# Reshaping a minibinder against the bS18 alanine N-acetyltransferase

The target is [ribosomal protein bS18]-alanine N-acetyltransferase from Gammaproteobacteria, the enzyme that acetylates the N-terminus of bS18.

Target sequence: MLSTRQAKVADLPTIVANEQAAYPFPWSEAMLRDSLSSQYLFWAVCSAEQQLVGHLIAQPVLDECHLLNVCLHPKVQGNGYGRALLEQWLQWSQSAGCTHLWLEVRQSNIVAERLYRSLGFQRQALRKNYYQAGPLREDGWVMSKHLDAVI

The site spans strands and their neighbouring loops and helices, mixing aromatic and aliphatic side chains with charged ones. We approach it with a 63-residue minibinder, two helices joined by a long loop.

Starting binder: MNEEVEKVLEQIEIAMERIRNPRPIDGGPASPYDLSDEDFNKPFAKKEKRYFKILEKAIKEAQ

Modelled complex:
Amino acid sequence: MLSTRQAKVADLPTIVANEQAAYPFPWSEAMLRDSLSSQYLFWAVCSAEQQLVGHLIAQPVLDECHLLNVCLHPKVQGNGYGRALLEQWLQWSQSAGCTHLWLEVRQSNIVAERLYRSLGFQRQALRKNYYQAGPLREDGWVMSKHLDAVI
Amino acid sequence: MNEEVEKVLEQIEIAMERIRNPRPIDGGPASPYDLSDEDFNKPFAKKEKRYFKILEKAIKEAQ
Repeated sequence: MLSTRQAKVADLPTIVANEQAAYPFPWSEAMLRDSLSSQYLFWAVCSAEQQLVGHLIAQPVLDECHLLNVCLHPKVQGNGYGRALLEQWLQWSQSAGCTHLWLEVRQSNIVAERLYRSLGFQRQALRKNYYQAGPLREDGWVMSKHLDAVI
Repeated sequence: MNEEVEKVLEQIEIAMERIRNPRPIDGGPASPYDLSDEDFNKPFAKKEKRYFKILEKAIKEAQ
């Protein structure tokens, strides 16, 4: 069972470590630190023992919300927690008045794309050579989801 | 008296900066080649049109 709270500066060392454990091309500490500013939604994802095991970073703007980063430590992956975390973000976005959600995903990240599709995201565009892949670049899908307005 | 309009303009500028200088999920700067993709340009044009309609609404409500 995982819970979420607002990330804080003291979380950064663990957030950086989790990012490095989860991704071959992790966000830098500088990018993660910049995301603590007030324009971002930055959740720390904690275990029942209050160990920080993941994070979610998004940027609400106008009637949109942009998912920028989602991370779960490999030790907690494969338990449906990624889907549960994204469902919380969808509920938060709807409650915040967002009607359009956006994200980008590496073309090779088939697992993440399938998860986003199962949550109602659809491909909208291809960003050529968007992601670093060592000495090469990789294309990225732009995906979006529409949320009904809260009445 | 135009505080709501100024807030909407600031938000539009943030949204447009996301389009011009995207911040990819797994790091690395956007490639200039991405901006010439026809499929990418269609969603950008729709976003811009939506943003200006939101601005127009805010201006009317401030009058």

All structures and outcomes here are computed, so treat them as plausible predictions that no experiment has checked.

## Round 1: P29Q

The starting binder, our first working design, has no reliable placement on the target, so its loop residue P29 has no assignable partners. With glutamine there, predicted binding stays level. The placement remains uncertain, and the swap is set aside.

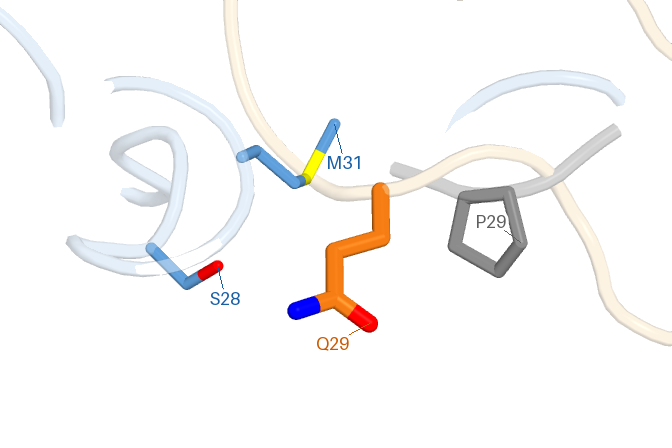
P29Q near target S28 and M31, with the old side chain gray, the new one orange and target residues blue. These views use one predicted model apiece and draw its polar contacts as dashes; the description keeps to bonds found in a majority of the models.

## Round 2: R23D+K47H

These swaps reverse the charge of binder R23 in the loop and put histidine at K47 in helix 2, neither yet having defined contacts. They do essentially nothing to modelled binding. There is still no dependable complex to interpret, and neither is kept.

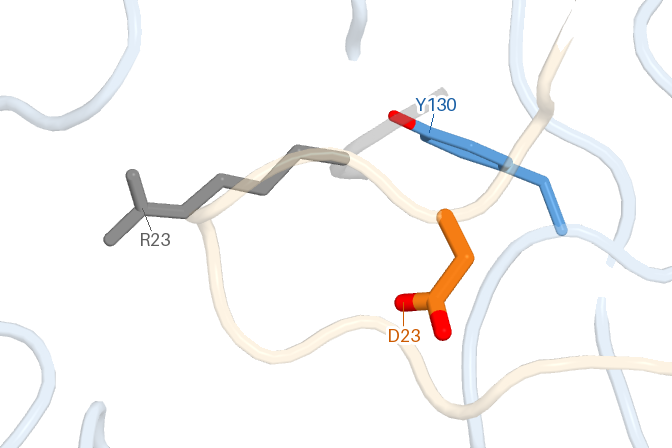
R23D near target Y130, with the old binder laid onto the new pose.

## Round 3: S31A+P43L

Binder S31 in the loop and P43 in helix 2, also without defined partners, become alanine and leucine. The predicted hold on the target is stronger, and this becomes the working design. A31 makes no steady contact, while L43 grazes target A125 and R127. Removing a proline may steady helix 2, though the two swaps cannot be separated.

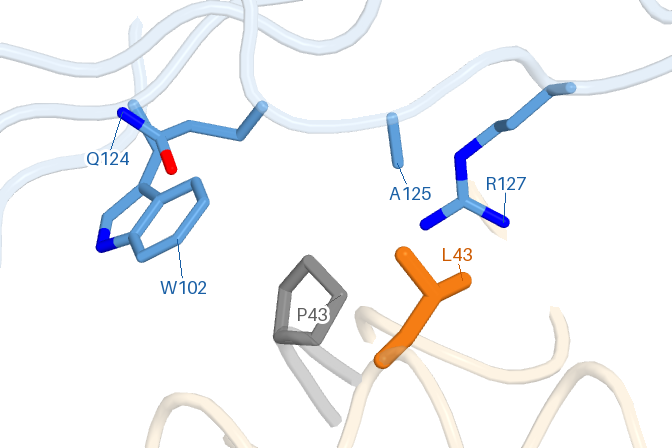
P43L beside target W102, Q124, A125 and R127.

## Round 4: R23K

Binder R23 now lies against target W27 and Y40, forms a salt bridge with D34 and hydrogen-bonds to S35 and Y40. Given lysine, computed binding stays level, so arginine remains. K23 keeps only the W27 packing and the Y40 bond, suggesting that arginine's wider network is dispensable.

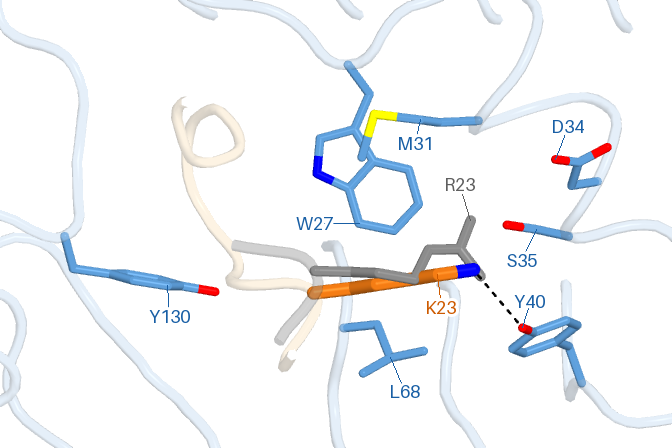
R23K among target W27, D34, S35 and Y40.

## Round 5: P24T+R50D

Binder loop residue P24 rests on target Y130 and Y131, its backbone bonded to W27. In helix 2, R50 meets target H100 and pairs with D63 and E64. The swaps reduce predicted binding sharply and are discarded. The binder loses its defined placement, plausibly because aspartate faces two target carboxylates, although the loop change may contribute.

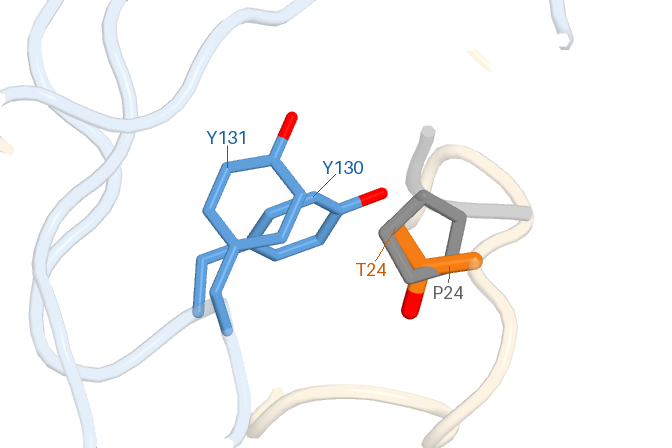
P24T beside target Y130 and Y131.

## Round 6: I19E+R50F

Binder I19 in helix 1, whose backbone bonds to target R127, becomes glutamate, while the salt-bridging R50 becomes phenylalanine. The modelled hold is far weaker, and neither swap stays. Again no reliable complex emerges. Losing the positive charge at position 50 is a likely cause, but I19E could also be responsible.

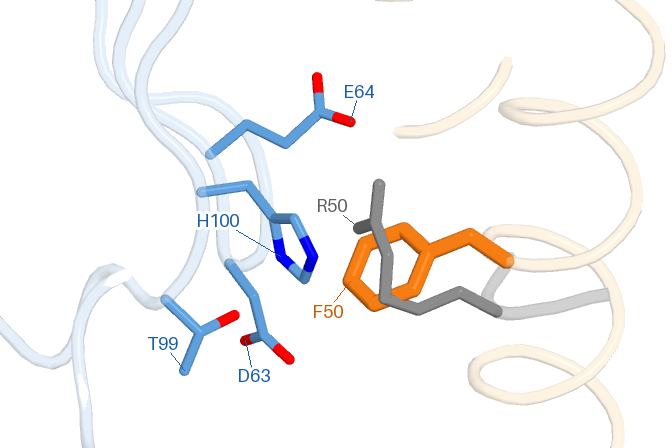
R50F beside target D63, E64 and H100.

## Round 7: D26K

Binder loop residue D26 touches target Y23 and holds R106 through a salt bridge and a backbone hydrogen bond. With its charge reversed, expected binding stays level, and D26 is retained. K26 only brushes target D34, and the loop loses contacts with W27. New packing by binder L35, D39 and L43 on target R127, A125 and W102, respectively, may compensate.

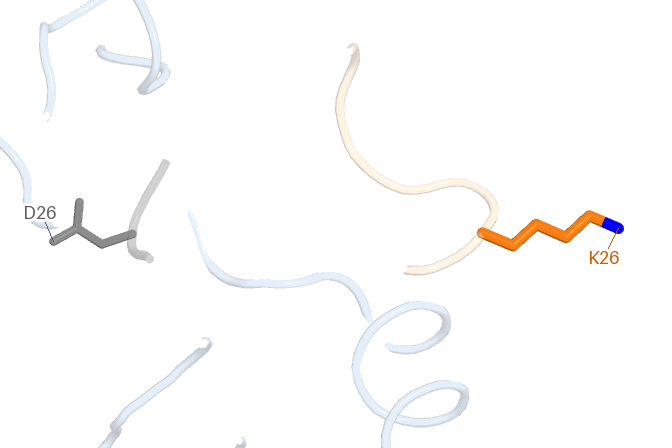
D26K, with no target residue close enough to draw.

## Round 8: A15S+K47F

Binder A15 in helix 1 skims target V61 and L62, while K47 lies on target W102 and pairs with E64. These swaps reduce predicted binding and are dropped. S15 meets target V61 and bonds to E64, and F47 contacts E64, H66 and W102. Binder Y51, however, loses its packing and hydrogen bond with E64, which may outweigh those gains.

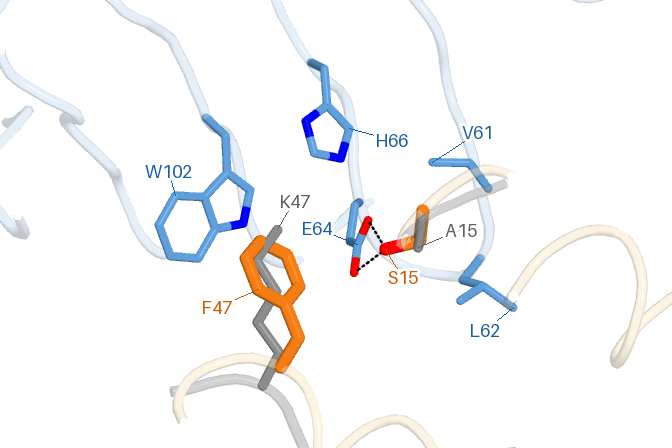
A15S+K47F among target V61, L62, E64, H66 and W102.

## Round 9: R23K+P24G+P29Q+K47I

Three swaps fall in the binder loop, where R23 and P24 engage target W27 and its surroundings and P29 grazes Q132. The fourth replaces K47, the partner of target E64 and W102. The computed hold is stronger, and all four enter the working design.

K23 contacts target W27, M31 and S35, G24 keeps the backbone bond to W27, Q29's backbone bonds to R137, and I47 rests on W102. Binder A31 also gains a backbone pairing with target Y130. R23K and P29Q were each neutral alone in earlier settings, so the benefit may lie in the other swaps or the combination.

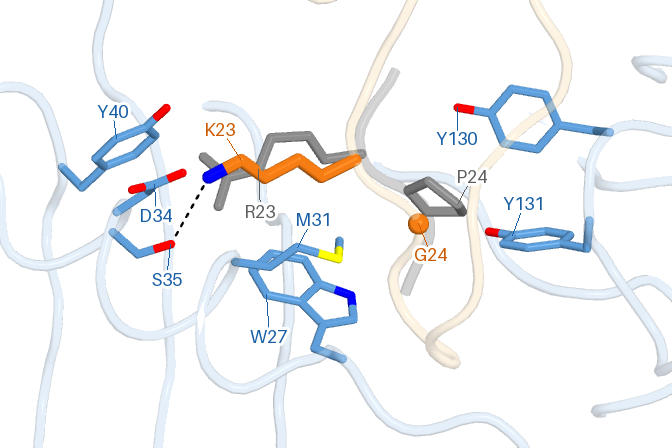
R23K+P24G among target W27, M31, S35, Y40 and Y130.

## Round 10: E6L+R20K+I25S+I47L

In binder helix 1, E6 has no steady partner and R20's backbone bonds to target R127. Loop residue I25 contacts target L68, N69 and E104, and I47 sits on W102. With all four swapped, predicted binding stays level, and none is adopted. K20 and L47 preserve the old contacts, while S25 hydrogen-bonds to target V70, E104 and Y116, perhaps an even trade for the lost packing.

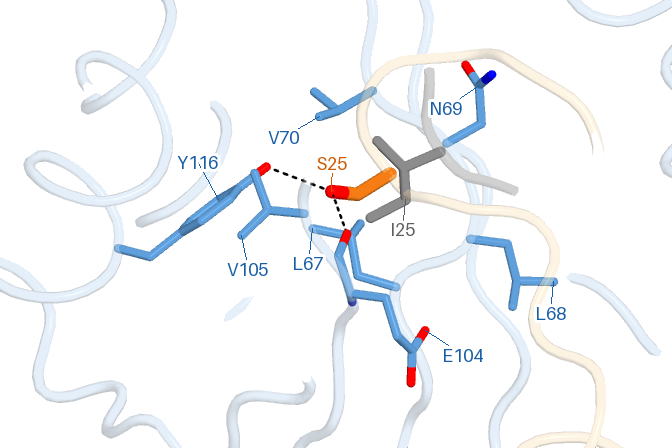
I25S among target L68, N69, V70, E104 and Y116.

## Round 11: R20Q+Q29V+A31G+L43F

The backbones of binder R20, Q29 and A31 bond to target R127, R137 and Y130, respectively, and L43 nestles among target W102, Q124, A125 and V142. This set reduces modelled binding and is rejected. The pose shifts: Q20 and V29 make only glancing contacts, G31 pairs with target K128, and F43 retains only W102. The loop also loses contacts with target W27. A bulkier residue 43 or a looser loop could explain the movement.

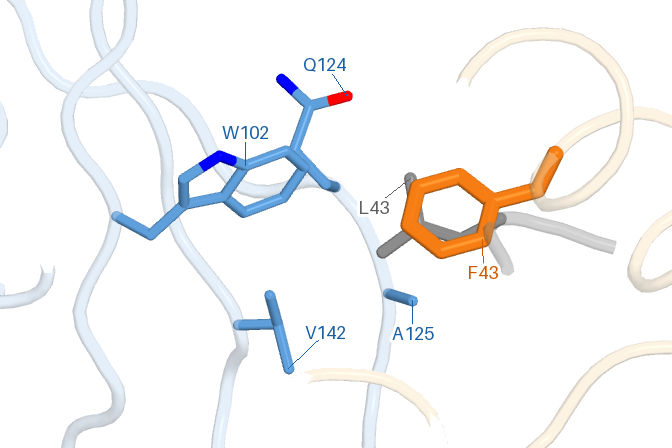
L43F beside target W102, Q124, A125 and V142.

## Round 12: A15E+I25W

Binder A15, now against target V61, and I25, against L68 and E104, both grow larger. The predicted hold is much weaker, so the working design stands. With no trustworthy placement, I can only infer that tryptophan crowds its niche, or that glutamate is repelled by target E64.

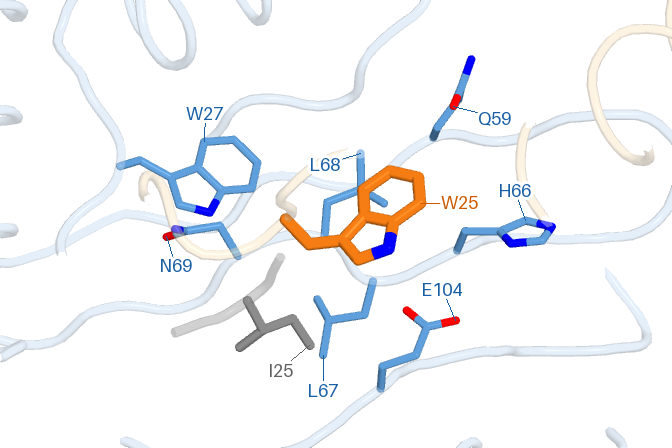
I25W laid onto the earlier pose, near target L68, N69 and E104.

## Round 13: G27L

Binder loop residue G27 pairs backbone to backbone with target F25. Given leucine, computed binding drops steeply, and the swap is discarded. L27 finds no steady partner, binder K23 and G24 lose contacts with target W27, and I25 leaves E104. A branched hydrophobic side chain here seems to unsettle the surrounding loop.

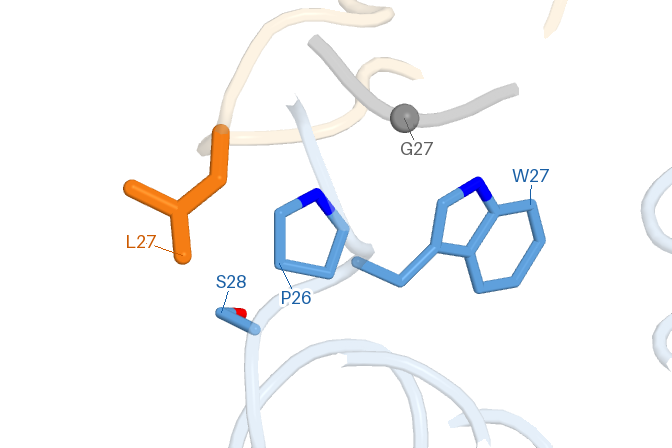
G27L near target P26, W27 and S28.

## Round 14: N2D+L35P

Neither binder N2, near the N-terminus, nor L35, in the loop, steadily touches the target. The swaps improve predicted binding and are carried forward. The new residues make no steady contact either, and binder I25 loses its packing on target E104, so the contacts do not explain the gain.

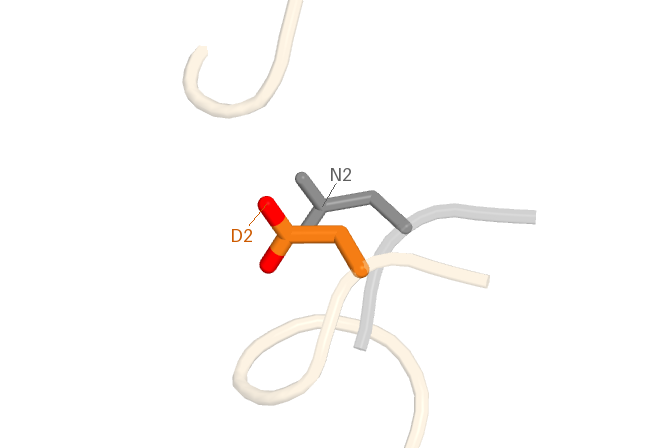
N2D, with no target residue close enough to draw.

## Round 15: E4K+A45K

Binder E4 in helix 1 and A45 in helix 2, both without lasting target contacts, become lysines. The modelled hold is stronger, and both join the working design. Neither lysine engages the target, but binder K23 gains a bond to target Y40, and I25 settles against N69 and E104. The effect is presumably indirect, through overall charge or the fold.

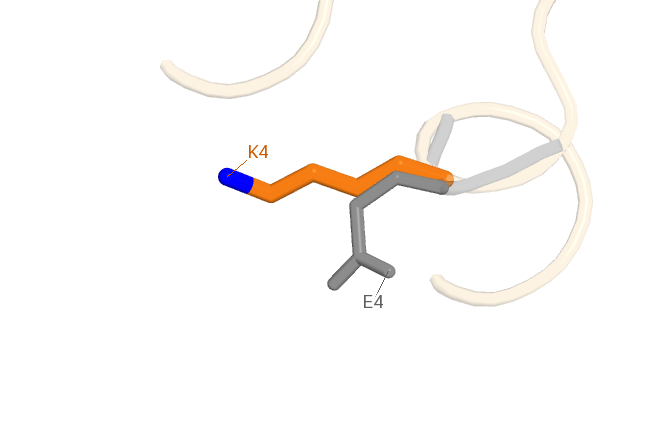
E4K, with no target residue within drawing range.

## Round 16: R18N

Binder R18 in helix 1 forms a salt bridge with target E104. With asparagine, expected binding stays level, and arginine is kept. N18 hydrogen-bonds to target Q59 and binder K23 gains packing on Y40, which may offset the missing bridge.

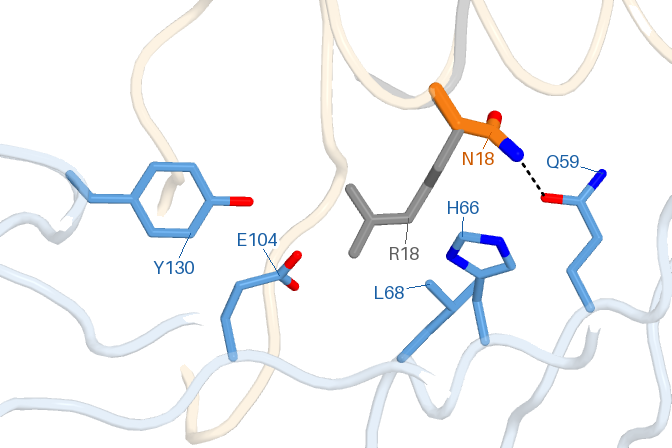
R18N among target Q59, H66 and E104.

## Round 17: G24D+A31T+P32S+R50K

In the binder loop, G24 bonds to target W27, A31 pairs with Y130 and P32 brushes R127. Binder R50 holds target D63, E64 and H100. The swaps greatly reduce predicted binding, and none is kept.

K50 preserves both salt bridges and T31 still touches Y130, but the backbone bonds at positions 24 and 31 vanish, and S32 has no steady partner. Binder K23 and R18 also lose their bridges to target D34 and E104. That points to the loop swaps, without isolating one.

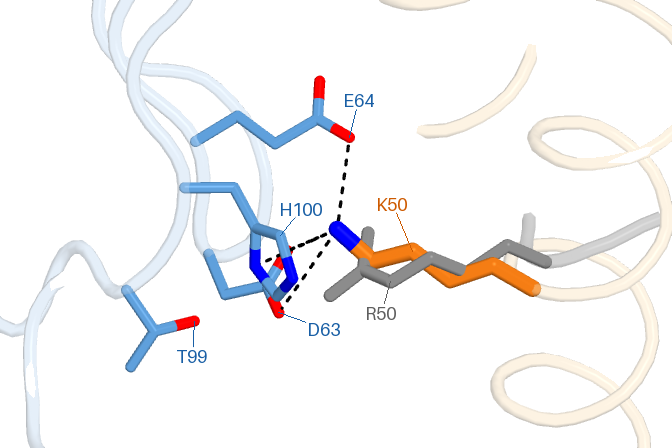
R50K beside target D63, E64 and H100.

## Round 18: D37A

Binder loop residue D37 lies against target K128 and hydrogen-bonds to its backbone. With alanine, the computed hold is weaker, so aspartate stays. A37 makes no steady contact, and the links from binder K23 to target D34 and from R50 to H100 lose a salt bridge and a hydrogen bond, respectively. The carboxylate probably anchors this end of the loop in a way a methyl group cannot.

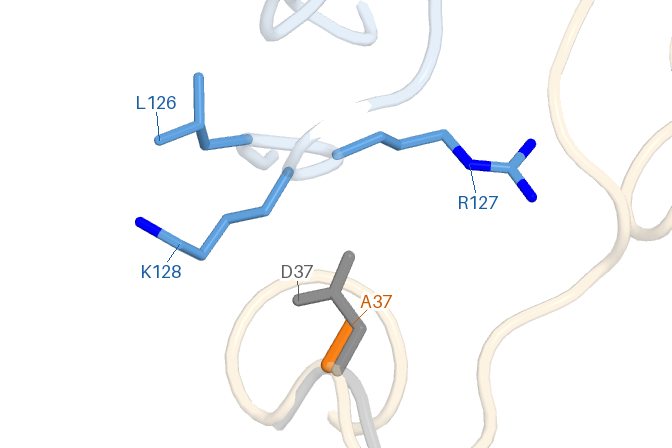
D37A beside target L126, R127 and K128.

## Round 19: G27N

By now binder G27 only skims the target, around F25, P26 and W27 among others. Given asparagine, predicted binding rises, and the swap is kept. N27 bonds to the backbone of target P26 and rests on M31. Binder Q29 gains a bond to target F25, while R18 trades E104 for E64 and Q59. Position 27 can evidently take a side chain, and asparagine may suit it because its amide offers a hydrogen bond that leucine cannot.

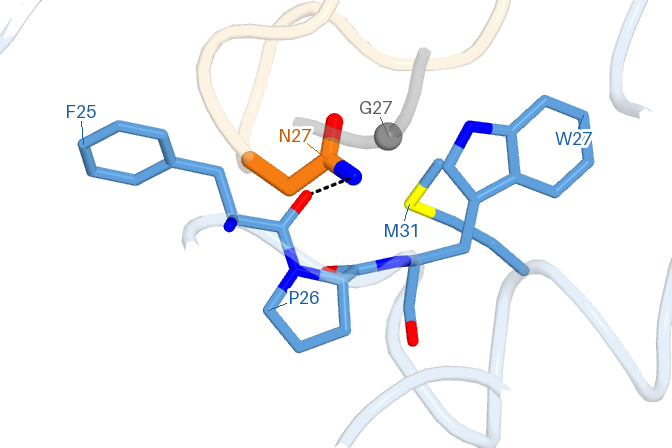
G27N among target F25, P26, W27 and M31.

## What this target wants from a binder

The round 19 design is the best overall, with far better predicted binding than the start. It carries N2D+E4K+R23K+P24G+G27N+P29Q+S31A+L35P+P43L+A45K+K47I.

Final binder: MDEKVEKVLEQIEIAMERIRNPKGIDNGQAAPYDPSDEDFNKLFKKIEKRYFKILEKAIKEAQ

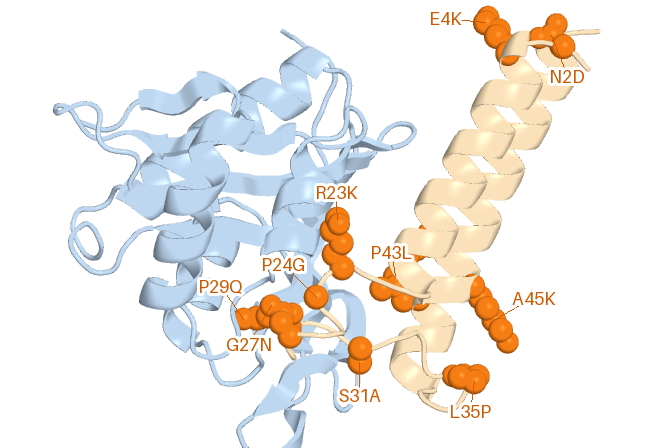
The final complex, with the target pale blue, the binder pale orange and side chains that differ from the start as orange spheres.

On helix 2, the predictions favor aliphatic side chains at 43 and 47 against target W102, and a positive charge at 50 facing target D63 and E64. Binder F40 adds packing on target R127 and V142, and Y51 bonds to E64. From helix 1, Q11, I12 and I14 cover target V61 and L62. These last five binder positions are never varied, so their importance is inferred from structure alone.

In the binder loop, the predictions favor a long basic side chain at 23 beside target W27, D34 and Y40, and alanine at 31 pairing with Y130. The cleanest evidence, from single swaps, supports asparagine at 27 and aspartate at 37, both bonding to the target's backbone.

The predictions argue against leucine at binder position 27 and alanine at 37. Less certainly, because those swaps come in groups, they disfavor losing the positive charge at 50, placing aromatic bulk at 25, 43 or 47, and putting polar or acidic side chains at 15 or 24.